The target is a bacterial hemerythrin-like domain-containing protein. The site is a mostly helical surface, where hydrophobic side chains lie among polar and charged ones. The binder is a nanobody (VHH) that reaches this surface with its three loops, CDR1, CDR2 and CDR3.

Target sequence: MNIFEALRISHVTQRALADNLILTQGDTAERASIFRSLRLELAAHAAAEERFFYVPLIAHDITQQPSRHGIAEHHQMDKLVEALQATDPRSPAWLAAARALHHKIHHHLEDEERSVFQLAGKVLGEDEKLSLARDYEGEFVTQRLKD

Starting nanobody: QVQLVESGGGLVQPGGSLRLSCVASGFTRNESLVGLYGWFRQAPGKEREGLSRISALDPSYTSYSDSVKGRFTISRDNAKNTVYLQMNSLKPEDTAVYYCARAPFFGWLAEAYDYWGQGTQVTVSS

Co-folded model of the target and the binder:
């Protein structure tokens, strides 16, 4: 398994959780449960991806700016998570905040898979892709086990 | 109550095949949206080893350890809530207790898995 395959596994999970988050119909227990799963997935993915994908890519001219942009998008997603976390799940405003997070997640994942992965494929060696996947997985698990 | 129940272990000659099954039950809808099923094995005196993983949501997302890649195939039947491990070209070093497990997130490490089956013995010997 290389780093791109590892990242895509989390992307499938993030898309599924984000999609189901906005399909809730005022069930605050379901909203809280899906949001908790999404928040934990996003936090672990972002920490592992920044350390073992974006940081290595910053060293290369063609991936430096895409990687800095991806890190900035993670920060924007953090702010949207905080906003949703602060919103009463019984409030009409909750769904609006959830839709904003949903939109940002899909946009970030599409941009990354469409462009950043192709550029990274040009600069990362094959053995490096394998070692980054192992390091990403280890960091992901470490972040999840903190909670 | 969540349960994972393995079956299909046994004695087989080198070069033979076995198909392990893991019937899953008791997961909530939200639990079904996340995580992985994994197959692990543990030989006497060794650490538990991750063999294969499959997405609980999308069965096209699979991965394998180098030790079993090309010989073992993981699959899922959603209608039966069953995960399979097809084991071909079996070797004496494949002798172990095989476990089905479920994790709420991505991971090879056994610590990532919340639910475990009882295990099924696979013995490969002439």
């Amino acid at each position: 398994m290389n780093i791109f395959e590892a990242l895509r596994i989390s992307h499938v999970t993030q898309r599924a959780l984000a999609d189901n988050l906005i399909l809730t119909q005022g069930d605050t227990a379901e909203r809280a449960s899906i949001f908790r799963s999404l928040r934990l997935e996003l936090a672990a993915h972002a920490a592992a991806e920044e350390r073992f994908f974006y940081v290595p890519l910053i060293a290369h001219d063609i991936t430096q700016q895409p990687s800095r942009h991806g890190i900035a998008e993670h920060h924007q997603m953090d702010k949207l998570v905080e906003a949703l976390q602060a919103t009463d799940p019984r409030s009409p405003a909750w769904l609006a905040a959830a839709r904003a997070l949903h939109h940002k997640i899909h946009h970030h994942l599409e941009d990354e898979e469409r462009s950043v992965f192709q550029l990274a494929g040009k600069v990362l060696g094959e053995d490096e892709k394998l070692s980054l996947a192992r390091d990403y997985e280890g960091e992901f698990v470490t972040q999840r086990l903190k909670d | 109550q969540v349960q994972l129940v393995e079956s299909g272990g046994g004695l087989v000659q080198p070069g033979g095949s076995l198909r392990l099954s893991c019937v899953a039950s008791g997961f909530t809808r939200n639990e079904s949206l996340v995580g992985l099923y994994g197959w692990f094995r543990q030989a006497p005196g060794k650490e538990r080893e991750g063999l294969s993983r499959i997405s609980a949501l999308d069965p096209s997302y699979t991965s394998y350890s180098d030790s079993v890649k090309g010989r073992f195939t993981i699959s899922r039947d959603n209608a039966k809530n069953t995960v399979y491990l097809q084991m071909n070209s079996l070797k004496p070093e494949d002798t172990a207790v095989y476990y089905c497990a479920r994790a709420p997130f991505f991971g090879w490490l056994a610590e990532a898995y919340d639910y475990w089956g009882q295990g099924t013995q696979v013995t490969v010997s002439s």

Residues are numbered sequentially along each chain, with no antibody numbering scheme applied. Every structure here, and whether each mutation helps or hurts binding, is a computed prediction that no experiment has checked. Each step mutates the best design so far and is compared with it.

## Step 1: L33→I/W108→R

In the starting nanobody, L33 in CDR1 rests against the target's N20. W108 in CDR3 lies against the target's E137 and makes a backbone hydrogen bond to it.

With isoleucine and arginine in their places, the predicted effect is negative. The variant cannot be placed reliably on the target, so its contacts are unknown and either mutation could be responsible. Neither is kept.

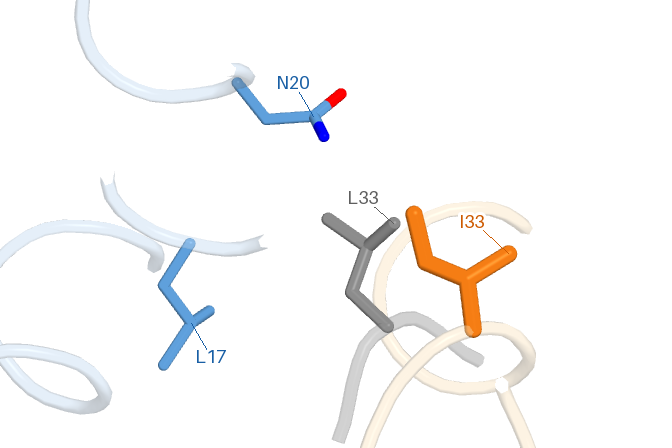
L33→I, overlaid on the earlier design's pose, with the old side chain in gray, the new one in orange and target residues L17 and N20 in blue. Here and below, any dashes link polar atoms that lie close in one sampled model; a bond that most other predictions lack is treated as absent in the text.

## Step 2: P104→Q

P104 in CDR3 only grazes the target's R144. Replacing it with glutamine leaves predicted binding about the same.

The glutamine is just as peripheral, which suggests that the rigid proline ring is not essential here. Elsewhere, the binder's R29 gains a hydrogen bond to the target's N20 without evident benefit. The starting design stays.

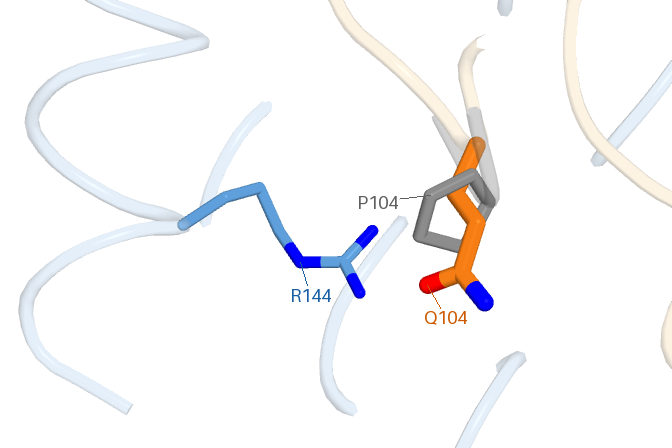
P104→Q beside target residue R144.

## Step 3: L33→V

This time the leucine against the target's N20 changes alone, to valine. The variant is expected to be a weaker binder, and L33 is retained.

There is no dependable pose to inspect. Valine is shorter than leucine and, like the isoleucine of step 1, branches next to the backbone, so the position may need leucine's particular reach and shape.

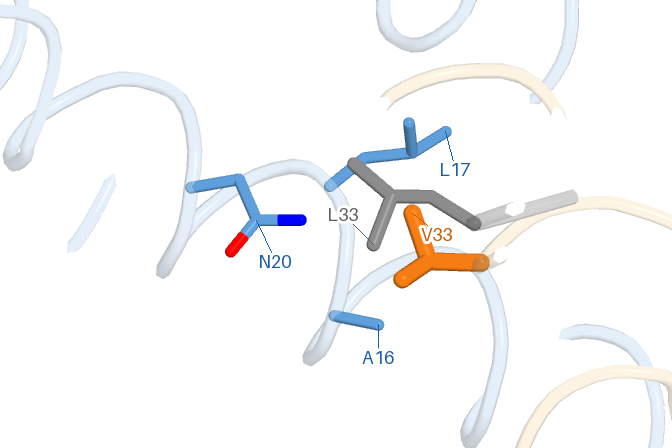
L33→V with target residues A16, L17 and N20.

## Step 4: F106→H

F106 in CDR3 nestles among the target's M1, A6, I9, Y136, E137 and F140. Putting histidine there gives a poorer predicted binder, and the mutation is dropped.

The modelled complex is too uncertain to show new contacts. A likely explanation is that histidine's smaller, more polar ring is ill suited to this largely hydrophobic patch.

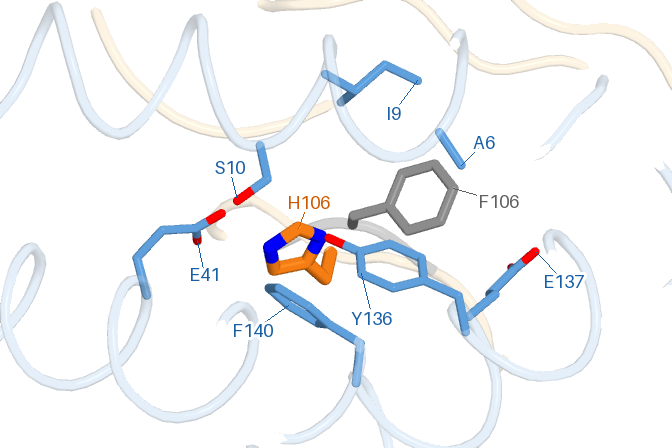
F106→H, overlaid on the earlier design's pose, with target residues A6, I9, S10, E41, Y136, E137 and F140.

## Step 5: Y61→V

Y61 in CDR2 leans on the target's V12. When it shrinks to valine, the predicted effect is about neutral.

The valine meets the target's I9 instead. The binder's R29 gains a hydrogen bond to the target's N20, while its W108 loses the backbone hydrogen bond to E137. These exchanges may roughly cancel, and the starting design remains the best so far.

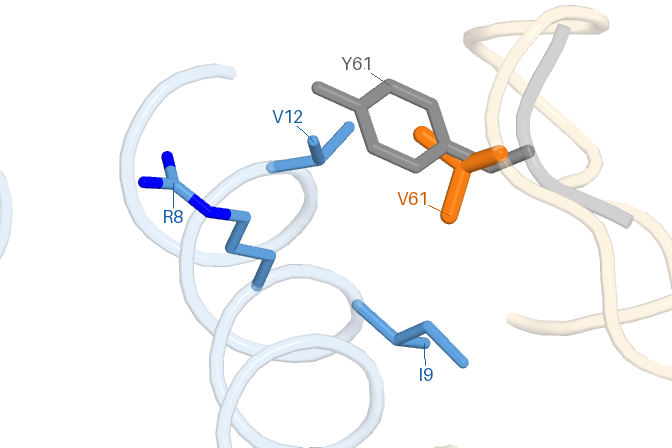
Y61→V with target residues R8, I9 and V12.

## Step 6: F106→W/G107→A

Two CDR3 neighbours change together. F106 occupies the patch around the target's M1, I9 and F140, and G107 lightly brushes the target's E137 and V141. The predicted effect is large and positive, and both mutations are carried forward.

W106 lies against M1 and I9, and A107 just reaches V141. Other loops adjust too: the binder's R29 and N30 gain hydrogen bonds to the target's N20 and S37 respectively, and its L57 settles against V12.

Tryptophan has a narrower set of partners than phenylalanine had, so its contacts alone do not explain the gain. Its broad ring may seat the nanobody better, and alanine may steady the loop, but this step cannot separate the two.

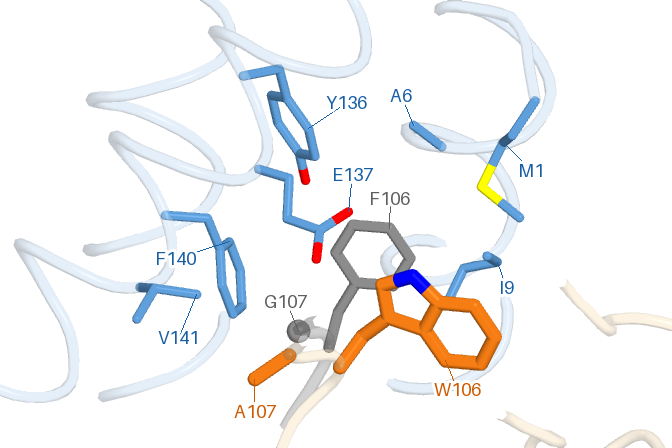
F106→W/G107→A with target residues M1, A6, I9, Y136, E137, F140 and V141.

## Step 7: S55→H

S55 in CDR2 makes no consistent contact with the target. With histidine there, the design is expected to be a stronger binder and becomes the best so far.

H55 sits against the target's I9 and V12, and hydrogen bonds to T13 and to the backbone of I9. In CDR1, R29 now rests on the target's E30, while N30 loses its hydrogen bond to the target's S33. Histidine probably helps by spanning a gap that serine cannot, bringing a flat ring to the hydrophobic side chains and nitrogens to the polar groups beside them.

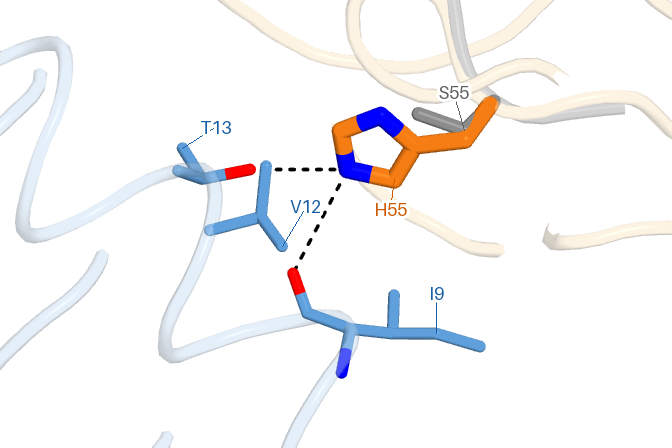
S55→H with target residues I9, V12 and T13.

## Step 8: W106→R/A107→G

W106 covers the target's M1 and I9, and A107 skims E137 and V141. Changing them to arginine and glycine gives a far poorer predicted binder, and both mutations are discarded.

R106 looks well connected, with a salt bridge to the target's E137, a hydrogen bond to the backbone of A6, and contact with I9, E137 and F140. However, the binder's H55 loses its hydrogen bond to the I9 backbone, and the CDR1 contacts shift. Placing a charge in a hydrophobic patch may cost more than a salt bridge repays, and glycine may also loosen the loop.

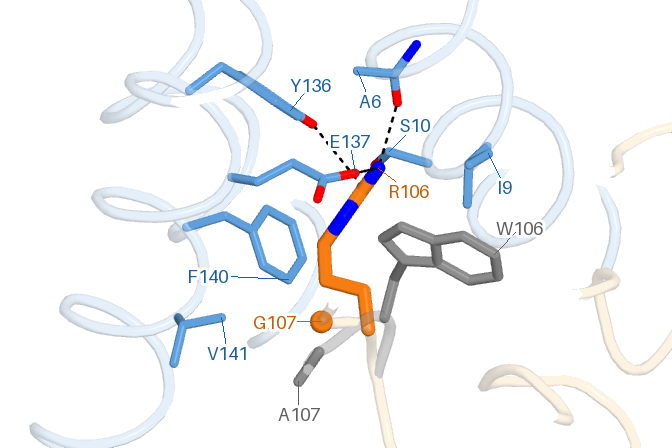
W106→R/A107→G with target residues A6, I9, S10, Y136, E137, F140 and V141.

## Step 9: A107→Y

A107, in marginal contact with the target's E137 and V141, becomes tyrosine. The predicted effect is negative, so alanine stays.

Y107 does press against V141, but the binder's H55 loses both its hydrogen bond and its packing with the target's I9, and F105 in CDR3 parts from the target's L145. The bulky ring seems to make its local contact at the cost of the fit elsewhere.

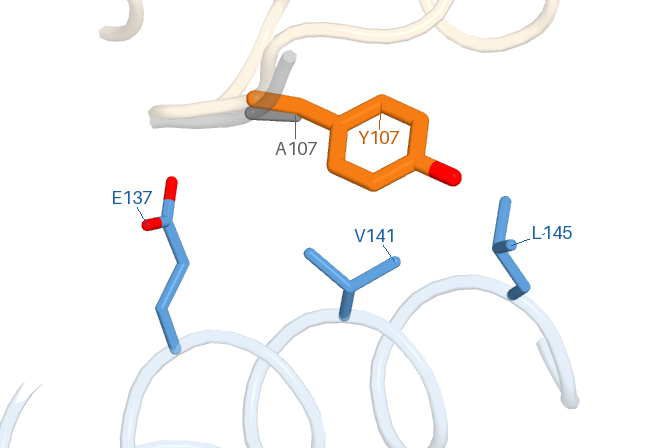
A107→Y with target residues E137, V141 and L145.

## Step 10: N30→L/L109→F

N30 in CDR1 lies along the target's S33 and I34 and hydrogen bonds to S37. L109 in CDR3 hardly reaches the target's V141 and L145. The double mutant is expected to be a weaker binder and is set aside.

L30 touches S33, I34 and S37, but its side chain cannot hydrogen bond. F109 rests on V141, and the binder's W106 gains a hydrogen bond to the target's E137. Meanwhile the binder's H55 loses its bond to the I9 backbone, and its F105 and E111 leave L145. The cause could be lost polarity at 30, added bulk at 109, or both.

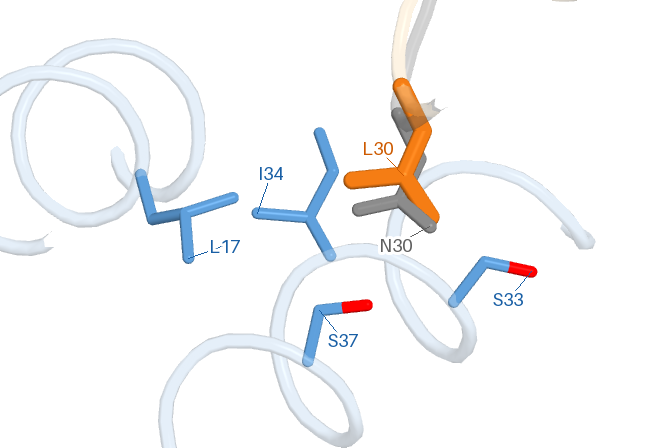
N30→L with target residues L17, S33, I34 and S37.

## Step 11: A107→T

A107, still at the edge of the target's E137 and V141, now becomes threonine. The result is a better predicted binder, which takes over as the best design so far.

T107 touches the same residues just as lightly, while the target's L145 trades the binder's F105 and E111 for L109. Direct contacts do not account for the gain. A small branched side chain may help shape CDR3 without the disruption that tyrosine appears to cause.

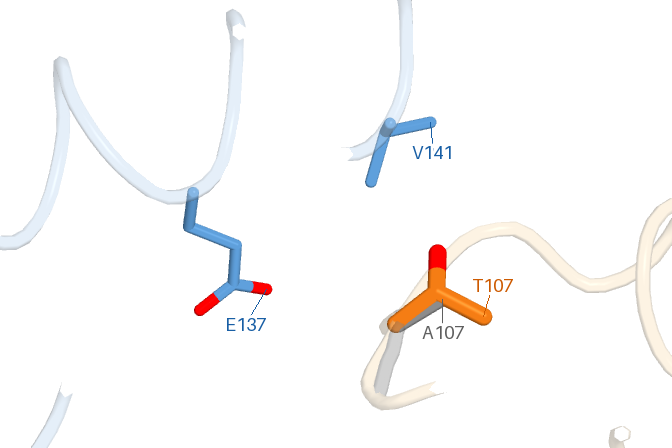
A107→T with target residues E137 and V141.

## Step 12: N30→R/Y61→W

N30 contacts the target's S33 and I34 and hydrogen bonds to S37, and Y61 by now rests on the target's R8 and I9. Enlarging them to arginine and tryptophan has a negative predicted effect, and neither is kept.

R30 hydrogen bonds to both S33 and S37, W61 extends to the target's E5, and the binder's V34 meets T13. Yet the binder's R29, H55 and L109 lose their packing on the target's E30, I9 and L145 respectively. One or both larger side chains may be nudging the rest of the interface out of place.

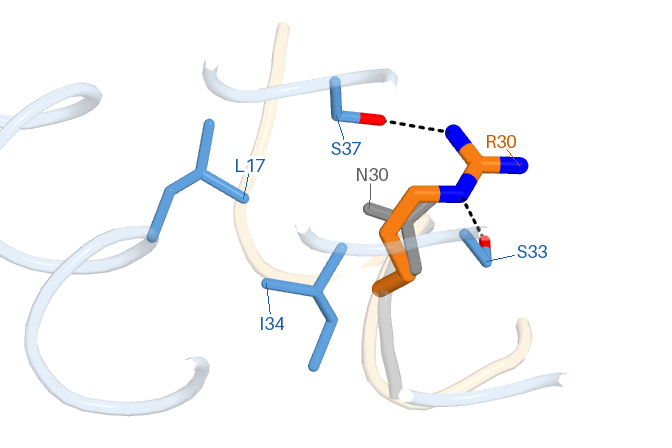
N30→R with target residues L17, S33, I34 and S37.

## Step 13: W106→F

W106, against the target's M1 and I9, returns to the original phenylalanine. This variant is expected to be a weaker binder, so tryptophan remains.

F106 touches the same residues. The binder's Y61 gains contact with the target's V12, and its L109 loses L145. Because position 106 changes alone, this step supports a contribution from tryptophan itself, perhaps because its larger ring covers the hydrophobic surface more fully.

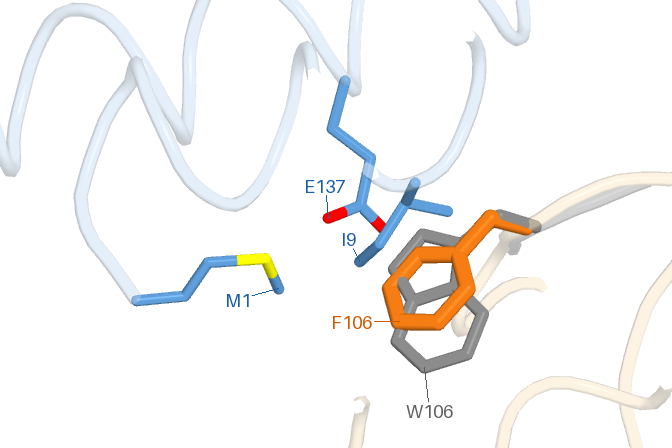
W106→F with target residues M1, I9 and E137.

## Step 14: E31→I

E31 in CDR1 has no lasting contact with the target. Swapping it for isoleucine makes essentially no difference to predicted binding, and the mutation is not adopted.

I31 also stays clear of the target, although the binder's L33 picks up contact with the target's I34. The position probably faces solvent, where its chemistry matters little to the interface.

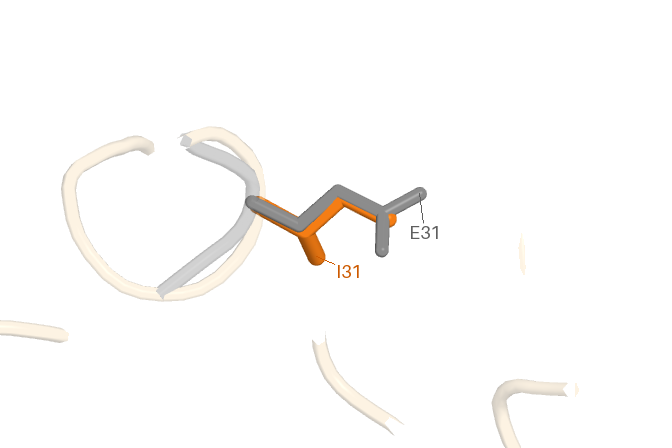
E31→I, with no target residue near enough to be drawn.

## Step 15: R53→G/D58→P

In CDR2, R53 forms a salt bridge with the target's E137, and D58 only brushes the target's V12. With glycine and proline in their places, the predicted effect is roughly neutral, and the best design so far stands.

G53 has no steady contact, P58 remains at the fringe of V12, and the binder's L109 slips off the target's L145. The salt bridge may be worth little, as is common where water competes for the charges, though proline could also be offsetting its loss.

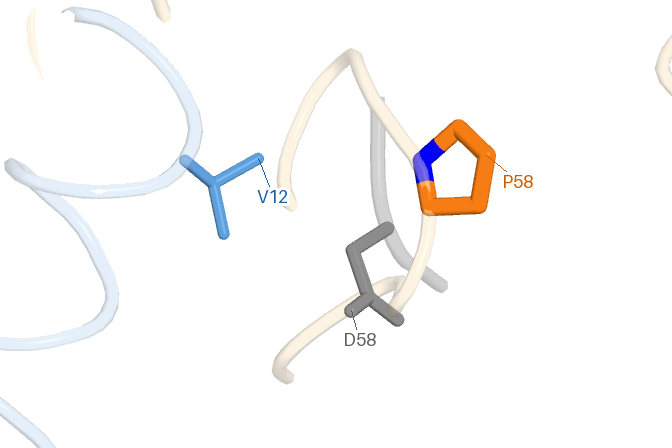
D58→P beside target residue V12.

## The final design

The best design overall comes from step 11 and differs from the start by S55→H/F106→W/G107→T. It is a far better predicted binder than the starting nanobody, and its interface is modelled with confidence.

Final sequence: QVQLVESGGGLVQPGGSLRLSCVASGFTRNESLVGLYGWFRQAPGKEREGLSRIHALDPSYTSYSDSVKGRFTISRDNAKNTVYLQMNSLKPEDTAVYYCARAPFWTWLAEAYDYWGQGTQVTVSS

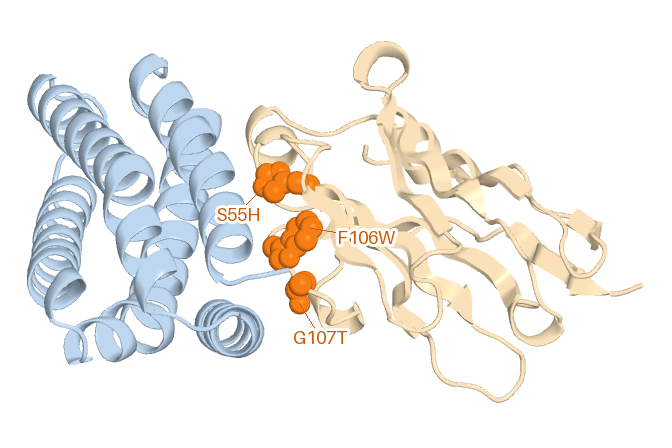
The whole final complex, with the target in pale blue, the binder in pale orange and the side chains that differ from the start as orange spheres.

The predictions favor a binder that gathers around the target's I9. At binder position 106 they prefer a large aromatic side chain over the target's M1 and I9, with tryptophan ahead of phenylalanine and phenylalanine ahead of histidine. At 55 they favor histidine, which combines packing with hydrogen bonds to the target's T13 and I9 backbone. At 107 a compact threonine does best among the residues tried.

In CDR1, the predictions support keeping leucine at 33, against the target's L17 and N20, and more tentatively asparagine at 30, bonded to S37. The binder's F105 and L109 cover the target helix from F140 to L145, though neither is tested alone. Positions 31 and 104 look tolerant, as do valine at 61 and the paired change at 53 and 58.

The changes to avoid are a polar ring, and probably a charge, at 106, a bulky ring at 107, and branching next to the backbone at 33. More generally, the predictions disfavor side chains that add contacts of their own while pulling the binder's H55 away from the target's I9.